# Building a nanobody interface on a Bacillus carrier domain

## The starting design and how it sits

The target is a carrier domain-containing protein from Bacillus; the sequence may be one domain of it. The binder is a nanobody. Every structure and every outcome below is computed, not measured, and may be mistaken.

Target sequence: MSTLKTVKENLIQSVIASVLAVISEKGLKPVEELKIDGSPVEYAGDVGMFISALIELHDIFELNFEIDLNEVGTKFLTIESLVEYFMIRIVDEKI

Starting nanobody sequence: QVQLVESGGGLVQPGGSLRLSCVASGFPIIFSDMNWFRQAPGKEREFVAGVKAIVGDTYYADSVKGRFTVSRDDAKNTVYLQMNSLKPEDTGVYYCKRSSKRPERPLWGQGTQVTVSS

Folding the sequences together gives this model.
């Protein structure tokens, strides 16, 4: 049986894994090359590919897309900030 | 490509047990409510059991409560249905479903046949 601590750890790891996998796929970079403090826009290749990644991640997490597209290039400076955004959304809307 | 594939069905005597598996591909199951439904010949699909996204709380139809157990293995991306004390009334095709409040997101597997007969 999973404990509450184990559930939170599984959730965080699953969000991180999903973010890295989608960004890696869009940017054609191995997941191993993605750093937590690196830029997801740069890793995805360009803003358009990053928007495509955001759309896919919202689908995976079962979230409605609510990001202002005019701010997308400056809103997520790091992979870490992207993970934090989704963690907050998931906790607020699905727990 | 996203899909759900059920397995583990078969022919079993009343009082027997079966364990069904539903393997998901193309998406991680932890973020979705995952359900089992069944359909007997000539009847509509009916809910059997489910597991909630993330925390994994389980819930059951009254007709199977105490006999069936649903569980989720996030590492294997698989949902299980342990069916004990099977009755002829449990006969049908068992389907795995990814449920969603978003209209085009629900996903069904192709089903696995369970037959409970003497």
């Amino acid at each position: 049986m999973s404990t509450l601590k184990t559930v939170k750890e599984n959730l965080i790891q699953s969000v991180i894994a999903s973010v890295l996998a989608v960004i890696s796929e869009k940017g054609l970079k191995p997941v191993e090359e993605l750093k937590i403090d690196g830029s997801p826009v740069e890793y995805a290749g360009d803003v358009g590919m990053f928007i495509s990644a955001l759309i896919e991640l919202h689908d995976i997490f079962e979230l409605n897309f609510e990001i202002d597209l005019n701010e997308v290039g400056t809103k997520f400076l790091t992979i870490e900030s992207l993970v934090e955004y989704f963690m907050i959304r998931i906790v607020d809307e699905k727990i | 490509q996203v899909q759900l594939v059920e397995s583990g069905g078969g022919l079993v005597q009343p009082g027997g047990s079966l364990r069904l598996s539903c393997v998901a591909s193309g998406f991680p199951i932890i973020f979705s409510d995952m359900n089992w439904f069944r359909q007997a010949p000539g009847k509509e699909r009916e809910f059997v059991a489910g597991v909630k996204a993330i925390v994994g709380d389980t819930y059951y139809a009254d007709s199977v409560k105490g006999r069936f157990t649903v569980s989720r293995d996030d590492a294997k991306n698989t949902v299980y249905l342990q069916m004990n004390s099977l009755k002829p009334e449990d006969t049908g095709v068992y389907y795995c479903k990814r449920s969603s409040k978003r209209p085009e997101r629900p996903l069904w597997g192709q089903g696995t046949q369970v037959t409970v007969s003497s």

Numbering simply runs along each chain as shown, not by an antibody scheme.

The modelled site on the target combines a greasy helical surface (Leu11, Val15, Ile60, Phe61, Ile90) with charges: acidic Asp59 and Glu62, and basic Lys94 near the end of the chain. The binder's CDR1 covers much of the greasy part. Its Phe31 lies against Leu11, Ser14, Val15, Ile60, Phe61 and Ile90, while Pro28 touches Ile60 and Ile30 touches Ser14. In CDR2, Ile54 rests on Leu11, Lys94 and Ile95. CDR3 faces the acids: Arg102 forms a salt bridge with Asp59, Arg105 pairs with Glu62 and also holds Asp59, and Ser100 hydrogen-bonds to Glu62.

## CDR2 at the Lys94 end, CDR3 at the acids

Round 1 makes four changes, Ala53→Trp + Ile54→Phe + Ser100→Arg + Arg102→Thr. Ala53 has no steady contact; the other three have the contacts just described. Predicted binding is greatly reduced, and the starting design remains the parent sequence. Trp53 reaches the target's Ile90, Lys94 and Ile95, Phe54 covers Val7, Lys8, Leu11 and Ile95, and Arg100 pairs with both acids. Thr102 touches nothing steadily, and Arg105 loses its hold on Asp59. Arg100 may largely replace existing charge contacts rather than add to them, but the four changes cannot be separated.

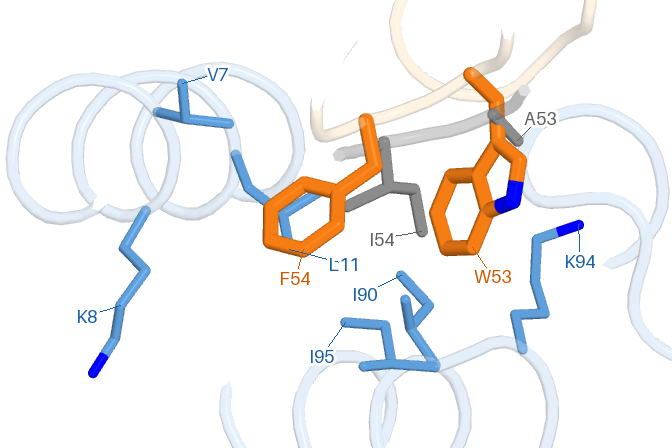
Ala53→Trp and Ile54→Phe in CDR2, old side chains gray and new ones orange, near the target's Val7, Lys8, Leu11, Ile90, Lys94 and Ile95 in blue. Only one of the repeated predictions is pictured each time, with dashes for its possible hydrogen bonds; the description keeps to bonds found in a majority of the models.

Round 2 pairs Ile54→Glu with Arg105→Gly, exchanging a greasy contact for an acid and removing an arginine that holds Asp59 and Glu62. By the score this version is superior, and it becomes the parent sequence. Glu54 still lies along Leu11, Ile90, Lys94 and Ile95, and adds a salt bridge to Lys94. Gly105 touches nothing, while the binder's Arg102 gains a hydrogen bond to the backbone of Asp59 and contact with Glu62. Opposite charges at Glu54 and Lys94 plausibly help, though the gain belongs to the pair.

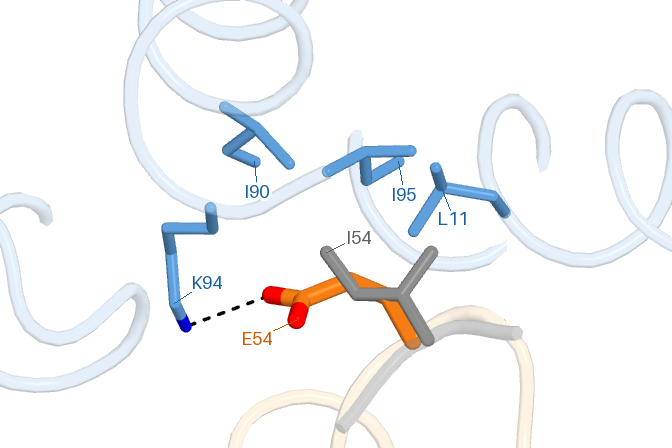
Ile54→Glu beside the target's Leu11, Ile90, Lys94 and Ile95.

Round 3 combines Glu54→Ile with Ser99→Glu. Glu54 has the contacts just gained; Ser99 only grazes the target's Glu62. The result is a predicted loss, so the parent sequence stands. Ile54 keeps every greasy contact but not the salt bridge, and Glu99 does no more than Ser99 did. The missing charge pair is a likely cause, and a second acid near Glu62 could also hurt.

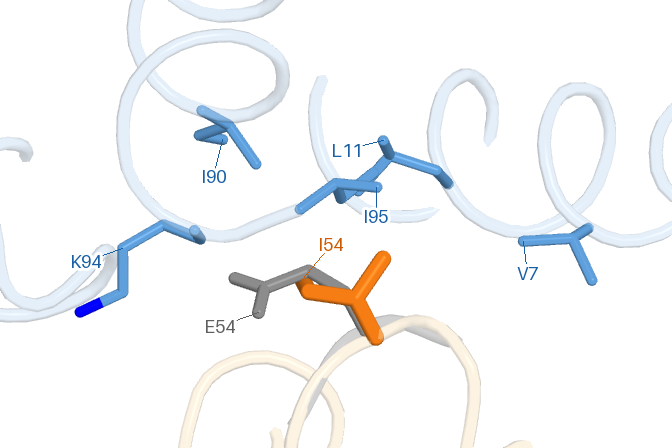
Glu54→Ile, with the target's Val7, Leu11, Ile90, Lys94 and Ile95.

## The CDR1 aromatic and its neighbors

Round 4 tests Phe31→Tyr + Gly56→Ser. Phe31 has its broad greasy contact and a backbone hydrogen bond to the target's Lys94; Gly56, in CDR2, has no steady contact. The pair is predicted to be very harmful, and the parent sequence is kept. The model no longer settles on a reliable placement, so there are no new contacts to read, and the old ones do not explain the size of the drop.

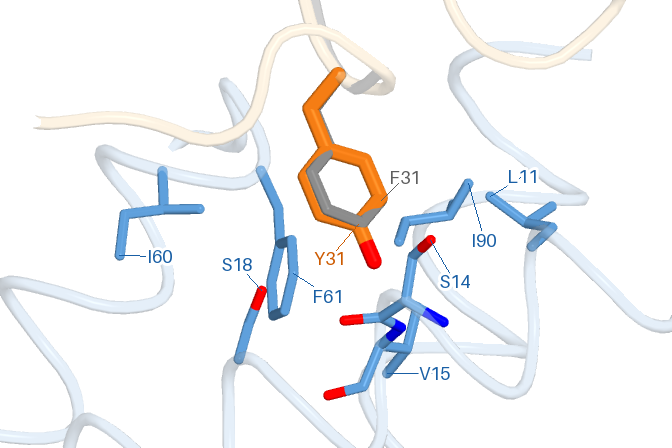
Phe31→Tyr laid onto the earlier design's pose, near the target's Leu11, Ser14, Val15, Ser18, Ile60, Phe61 and Ile90.

Round 5 is a single change, Glu54→Asp, at the residue that pairs with Lys94 and lies along Leu11, Ile90 and Ile95. Predicted affinity decreases sharply; the parent sequence is unchanged. Again the placement is unreliable. Asp keeps the charge but is shorter, so it may not manage both the salt bridge and the greasy contact.

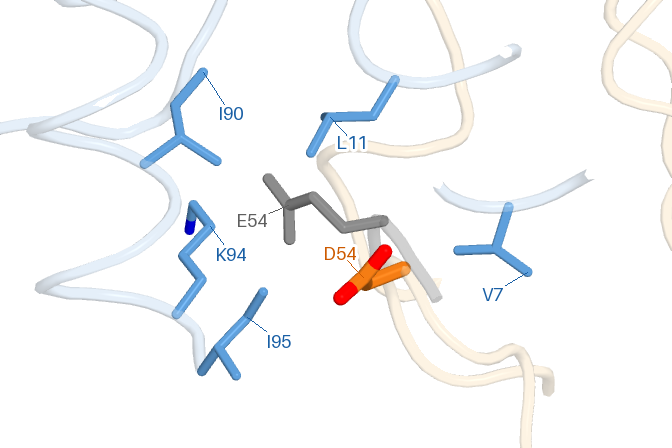
Glu54→Asp, with the target's Val7, Leu11, Ile90, Lys94 and Ile95.

Round 6 joins Pro28→Val + Phe31→Ala + Gly56→Ala + Ser99→Tyr. Pro28 touches Ile60, Phe31 fills the greasy site, Gly56 is free and Ser99 only brushes Glu62. This combination is far inferior by the score, leaving the parent sequence in place. No dependable pose emerges. Alanine is much smaller than phenylalanine, so lost greasy contact probably contributes, but the blame is shared among four changes.

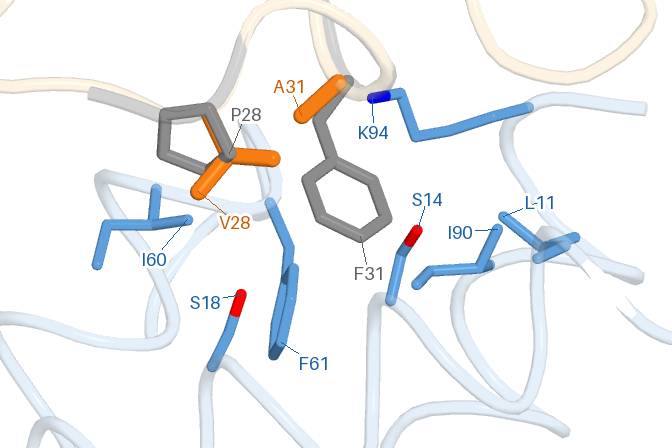
Pro28→Val and Phe31→Ala laid onto the earlier design's pose, near the target's Leu11, Ser14, Ser18, Ile60, Phe61, Ile90 and Lys94.

Round 7 brings Ile30→Leu + Glu54→Val. Ile30 rests on the target's Leu11 and Ser14, and Glu54 holds Lys94. Predicted binding is reduced, and the parent sequence carries on. Leu30 keeps only Leu11. Val54 keeps Leu11, Lys94 and Ile95 but loses Ile90 and the salt bridge; an uncharged side chain cannot pair with Lys94, which probably matters here.

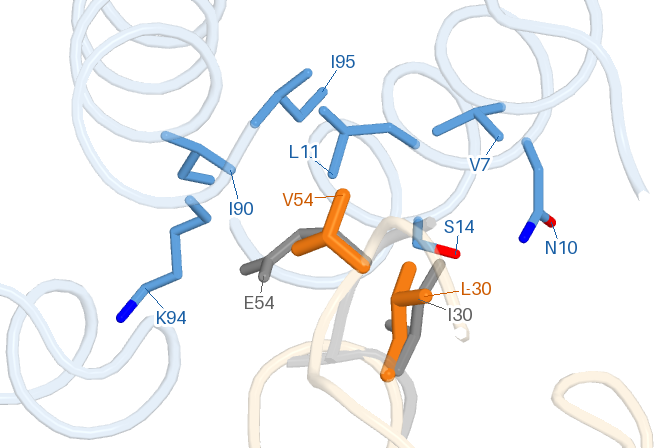
Ile30→Leu and Glu54→Val, with the target's Val7, Asn10, Leu11, Ser14, Ile90, Lys94 and Ile95.

Round 8 changes CDR1 and CDR3 together, Ile30→Asn + Ser100→Lys. Ile30 has the contacts above, and Ser100 makes only passing contact with Glu62. A large predicted loss follows, and the parent sequence is retained. Asn30 hydrogen-bonds to Ser14 but leaves Leu11. Lys100 pairs with Asp59, while Arg102 gives up its own salt bridge there. The new lysine thus seems to displace a charge contact rather than add one.

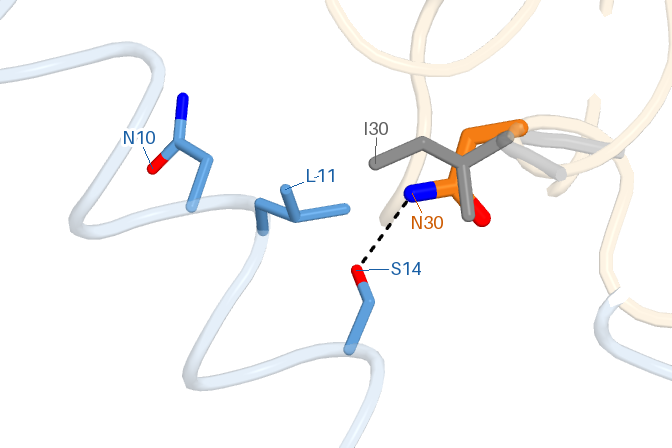
Ile30→Asn, with the target's Asn10, Leu11 and Ser14.

Round 9 covers Phe31→Met + Ser32→Thr + Lys101→Pro + Arg102→Ser. Phe31 fills the greasy site, Ser32 hydrogen-bonds to Glu62, Lys101 just skims Glu62, and Arg102 bridges both acids. The set is predicted to be severely harmful, so the parent sequence holds. The model finds no trustworthy placement. Serine cannot replace arginine's positive charge beside two acids, a likely part of the problem.

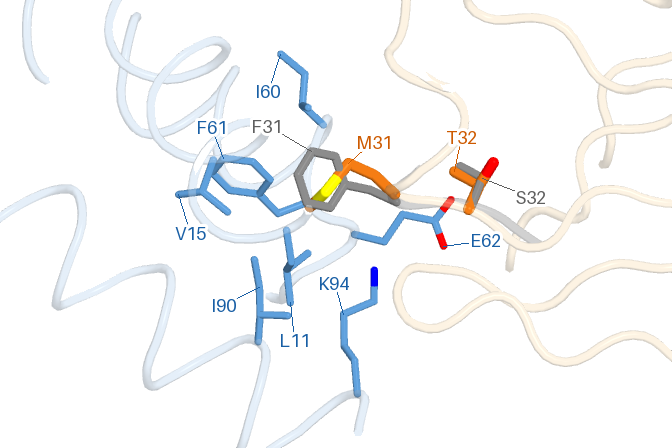
Phe31→Met and Ser32→Thr laid onto the earlier design's pose, near the target's Leu11, Val15, Ile60, Phe61, Glu62, Ile90 and Lys94.

Round 10 is Gly56→Arg alone, at a position without steady contact. Predicted affinity falls heavily, and the parent sequence does not move. The pose becomes unreliable. Arginine is far larger than glycine and may not be accommodated, though the contacts do not show why.

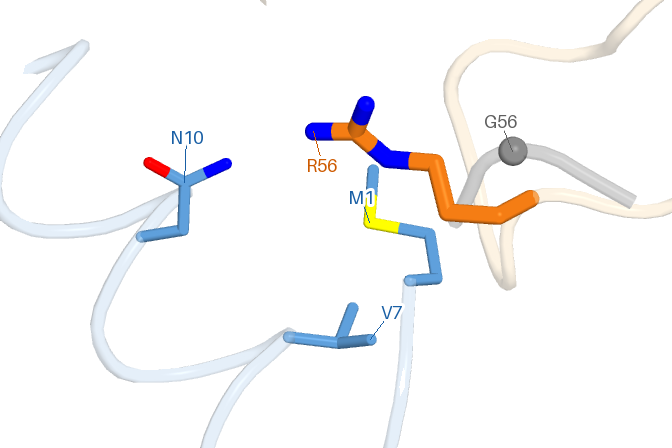
Gly56→Arg laid onto the earlier design's pose, near the target's Met1, Val7 and Asn10.

Round 11 combines Phe31→Ala + Glu54→Ile + Gly56→Ile + Arg102→Ser, touching the greasy site, the Lys94 pair, the free glycine and the arginine at the acids. By the score it is far inferior, and the parent sequence survives. No reliable pose is found. The set removes both a large aromatic and two charged partners, which fits the loss without ranking the causes.

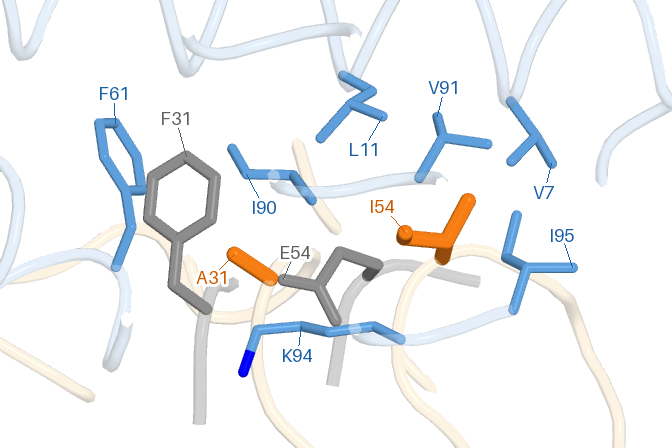
Phe31→Ala and Glu54→Ile, with the target's Leu11, Phe61, Ile90, Lys94 and Ile95 among the residues drawn.

Round 12 makes one change, Phe31→His, at the residue spread over Leu11, Ser14, Val15, Ile60, Phe61 and Ile90. It is predicted to be helpful, and the new version becomes the parent sequence. His31 hydrogen-bonds to Ser14, still touches Ser14, Ile60 and Phe61, and keeps the backbone bond to Lys94, but gives up Leu11, Val15 and Ile90. A ring that is also polar may suit this mixed spot, with the Ser14 bond offsetting lost greasy contact.

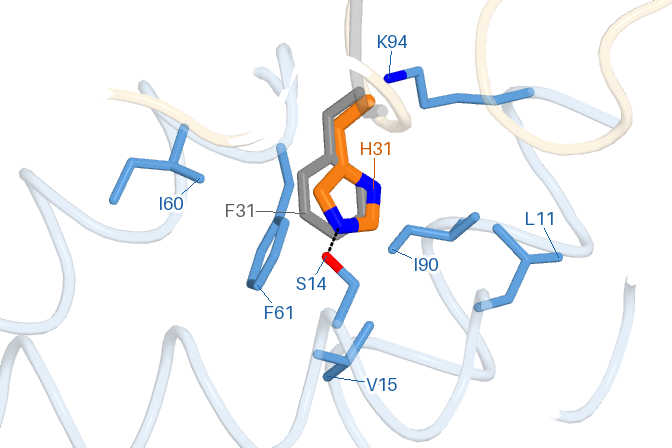
Phe31→His, with the target's Leu11, Ser14, Val15, Ile60, Phe61, Ile90 and Lys94.

## All three loops around the rim

Round 13 introduces Ser32→Met + Val55→Ile + Gly105→Arg + Pro106→Ile. Ser32 has slight contact with Glu62, Val55 touches Ile95, and Gly105 and Pro106 have no steady contact. Predicted affinity increases, and this becomes the parent sequence. Met32 lies against Glu62, Ile55 reaches Leu4 as well as Ile95, and Arg105 pairs with Glu62 and holds Asp59. Ile106 touches nothing, while the framework's Asp74 gains contact with the target's Asn10. Extra greasy surface and a positive charge near acids are plausible reasons, but no single change earns the credit.

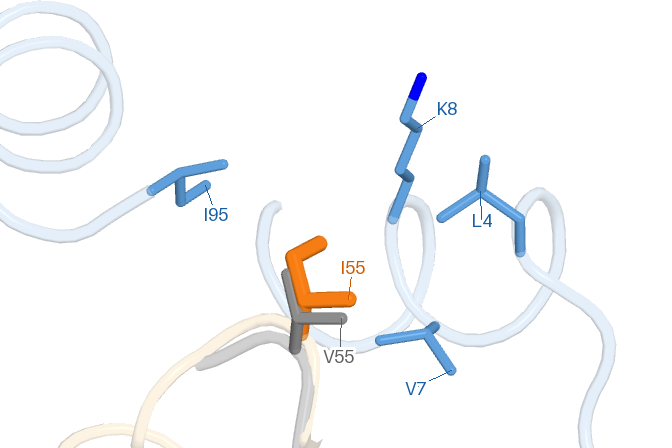
Val55→Ile, with the target's Leu4, Val7, Lys8 and Ile95.

Round 14 pairs His31→Tyr with Arg102→Ile. His31 bonds to Ser14 and touches Ile60 and Phe61; Arg102 bridges Asp59. Predicted binding drops steeply, and the parent sequence remains. The nanobody moves to a different site, where Tyr31 meets Gly48, Ile51 and Leu69 and Ile102 meets Val22 and Glu25. Isoleucine cannot pair with Asp59, which may loosen the original placement.

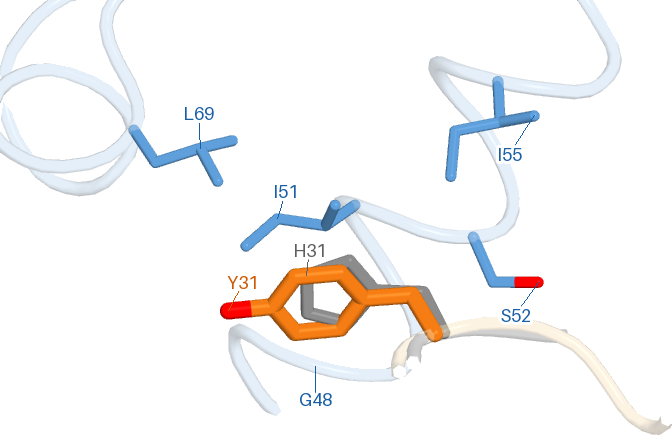
His31→Tyr, with the old binder laid onto the new pose, near the target's Gly48, Ile51, Ser52, Ile55 and Leu69.

Round 15 tries Met32→Arg + Glu54→Ile. Met32 touches Glu62, and Glu54 holds Lys94. The outcome is a predicted loss, and the parent sequence stays. Arg32 does pair with Glu62 and bond to the backbone of Asp59, but Ile54 loses Lys94 altogether. Acid contacts gained on one side apparently do not repay the charge pair lost on the other.

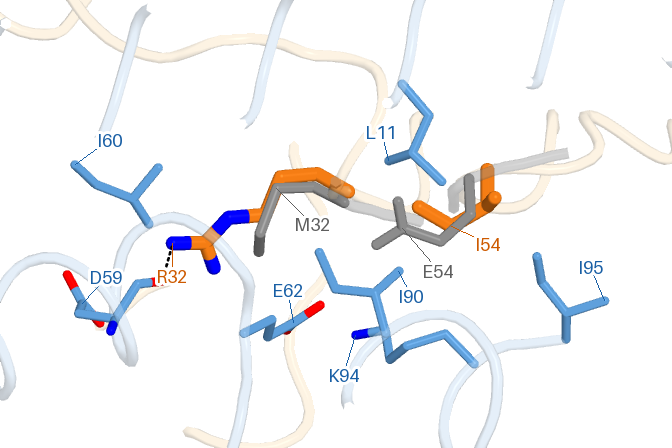
Met32→Arg and Glu54→Ile, with the target's Leu11, Asp59, Ile60, Glu62, Ile90, Lys94 and Ile95.

Round 16 swaps one base for another, Arg105→Lys, where the arginine pairs with Glu62 and holds Asp59. Predicted binding is essentially unchanged, and the parent sequence is kept. Lys105 forms salt bridges with both acids and bonds to the backbone of Asp59. The shared positive charge probably explains the tie.

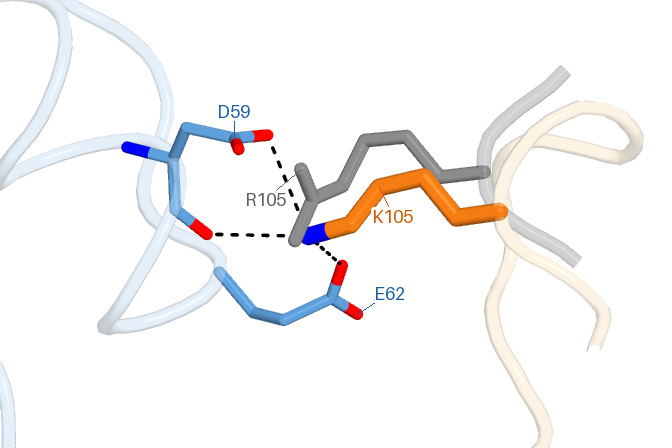
Arg105→Lys, with the target's Asp59 and Glu62.

## The best design and what this target wants

The best design overall is the Round 13 version, predicted to be far superior to the start. It differs there by Phe31→His, Ser32→Met, Ile54→Glu, Val55→Ile and Pro106→Ile; Arg105 is back to its original identity.

Final nanobody sequence: QVQLVESGGGLVQPGGSLRLSCVASGFPIIHMDMNWFRQAPGKEREFVAGVKAEIGDTYYADSVKGRFTVSRDDAKNTVYLQMNSLKPEDTGVYYCKRSSKRPERILWGQGTQVTVSS

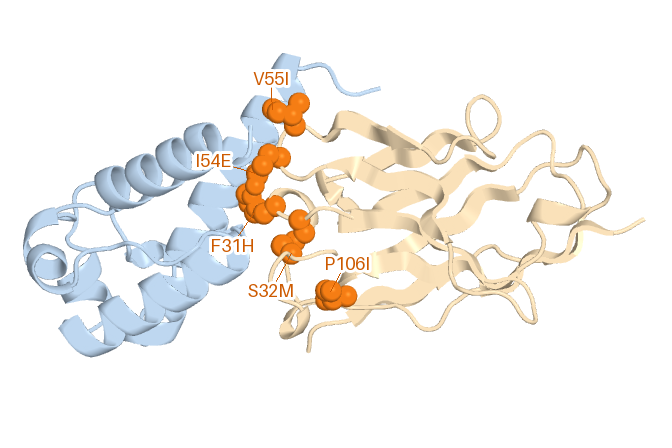
The whole final complex, target pale blue and binder pale orange, with the side chains that differ from the start as orange spheres.

The predictions favor a binder that matches charge at both ends of the site and fills the greasy surface between. Position 54 wants glutamate, long enough to pair with Lys94 while lying along Leu11, Ile90 and Ile95. Aspartate fails alone; isoleucine and valine lose too, though always with companion changes.

Position 31 favors histidine over phenylalanine, the clearest single gain. Tyrosine, alanine and methionine appear only in losing combinations, so their own effects are less certain. Isoleucine at 30 is worth keeping, with the same caution.

Facing Asp59 and Glu62, arginine at 102 is the safer choice, since every set that removes it loses. Position 105 accepts arginine or lysine, and glycine there once sat within an improved pair, so a base seems useful rather than essential. More positive charge is not automatically better: arginine or lysine at 100 came with large losses. Methionine at 32 and isoleucine at 55 look favorable, but only as part of a group.

Finally, leave Gly56 alone. It touches nothing, yet arginine there is enough to spoil the predicted pose, and every other replacement sits in a losing set.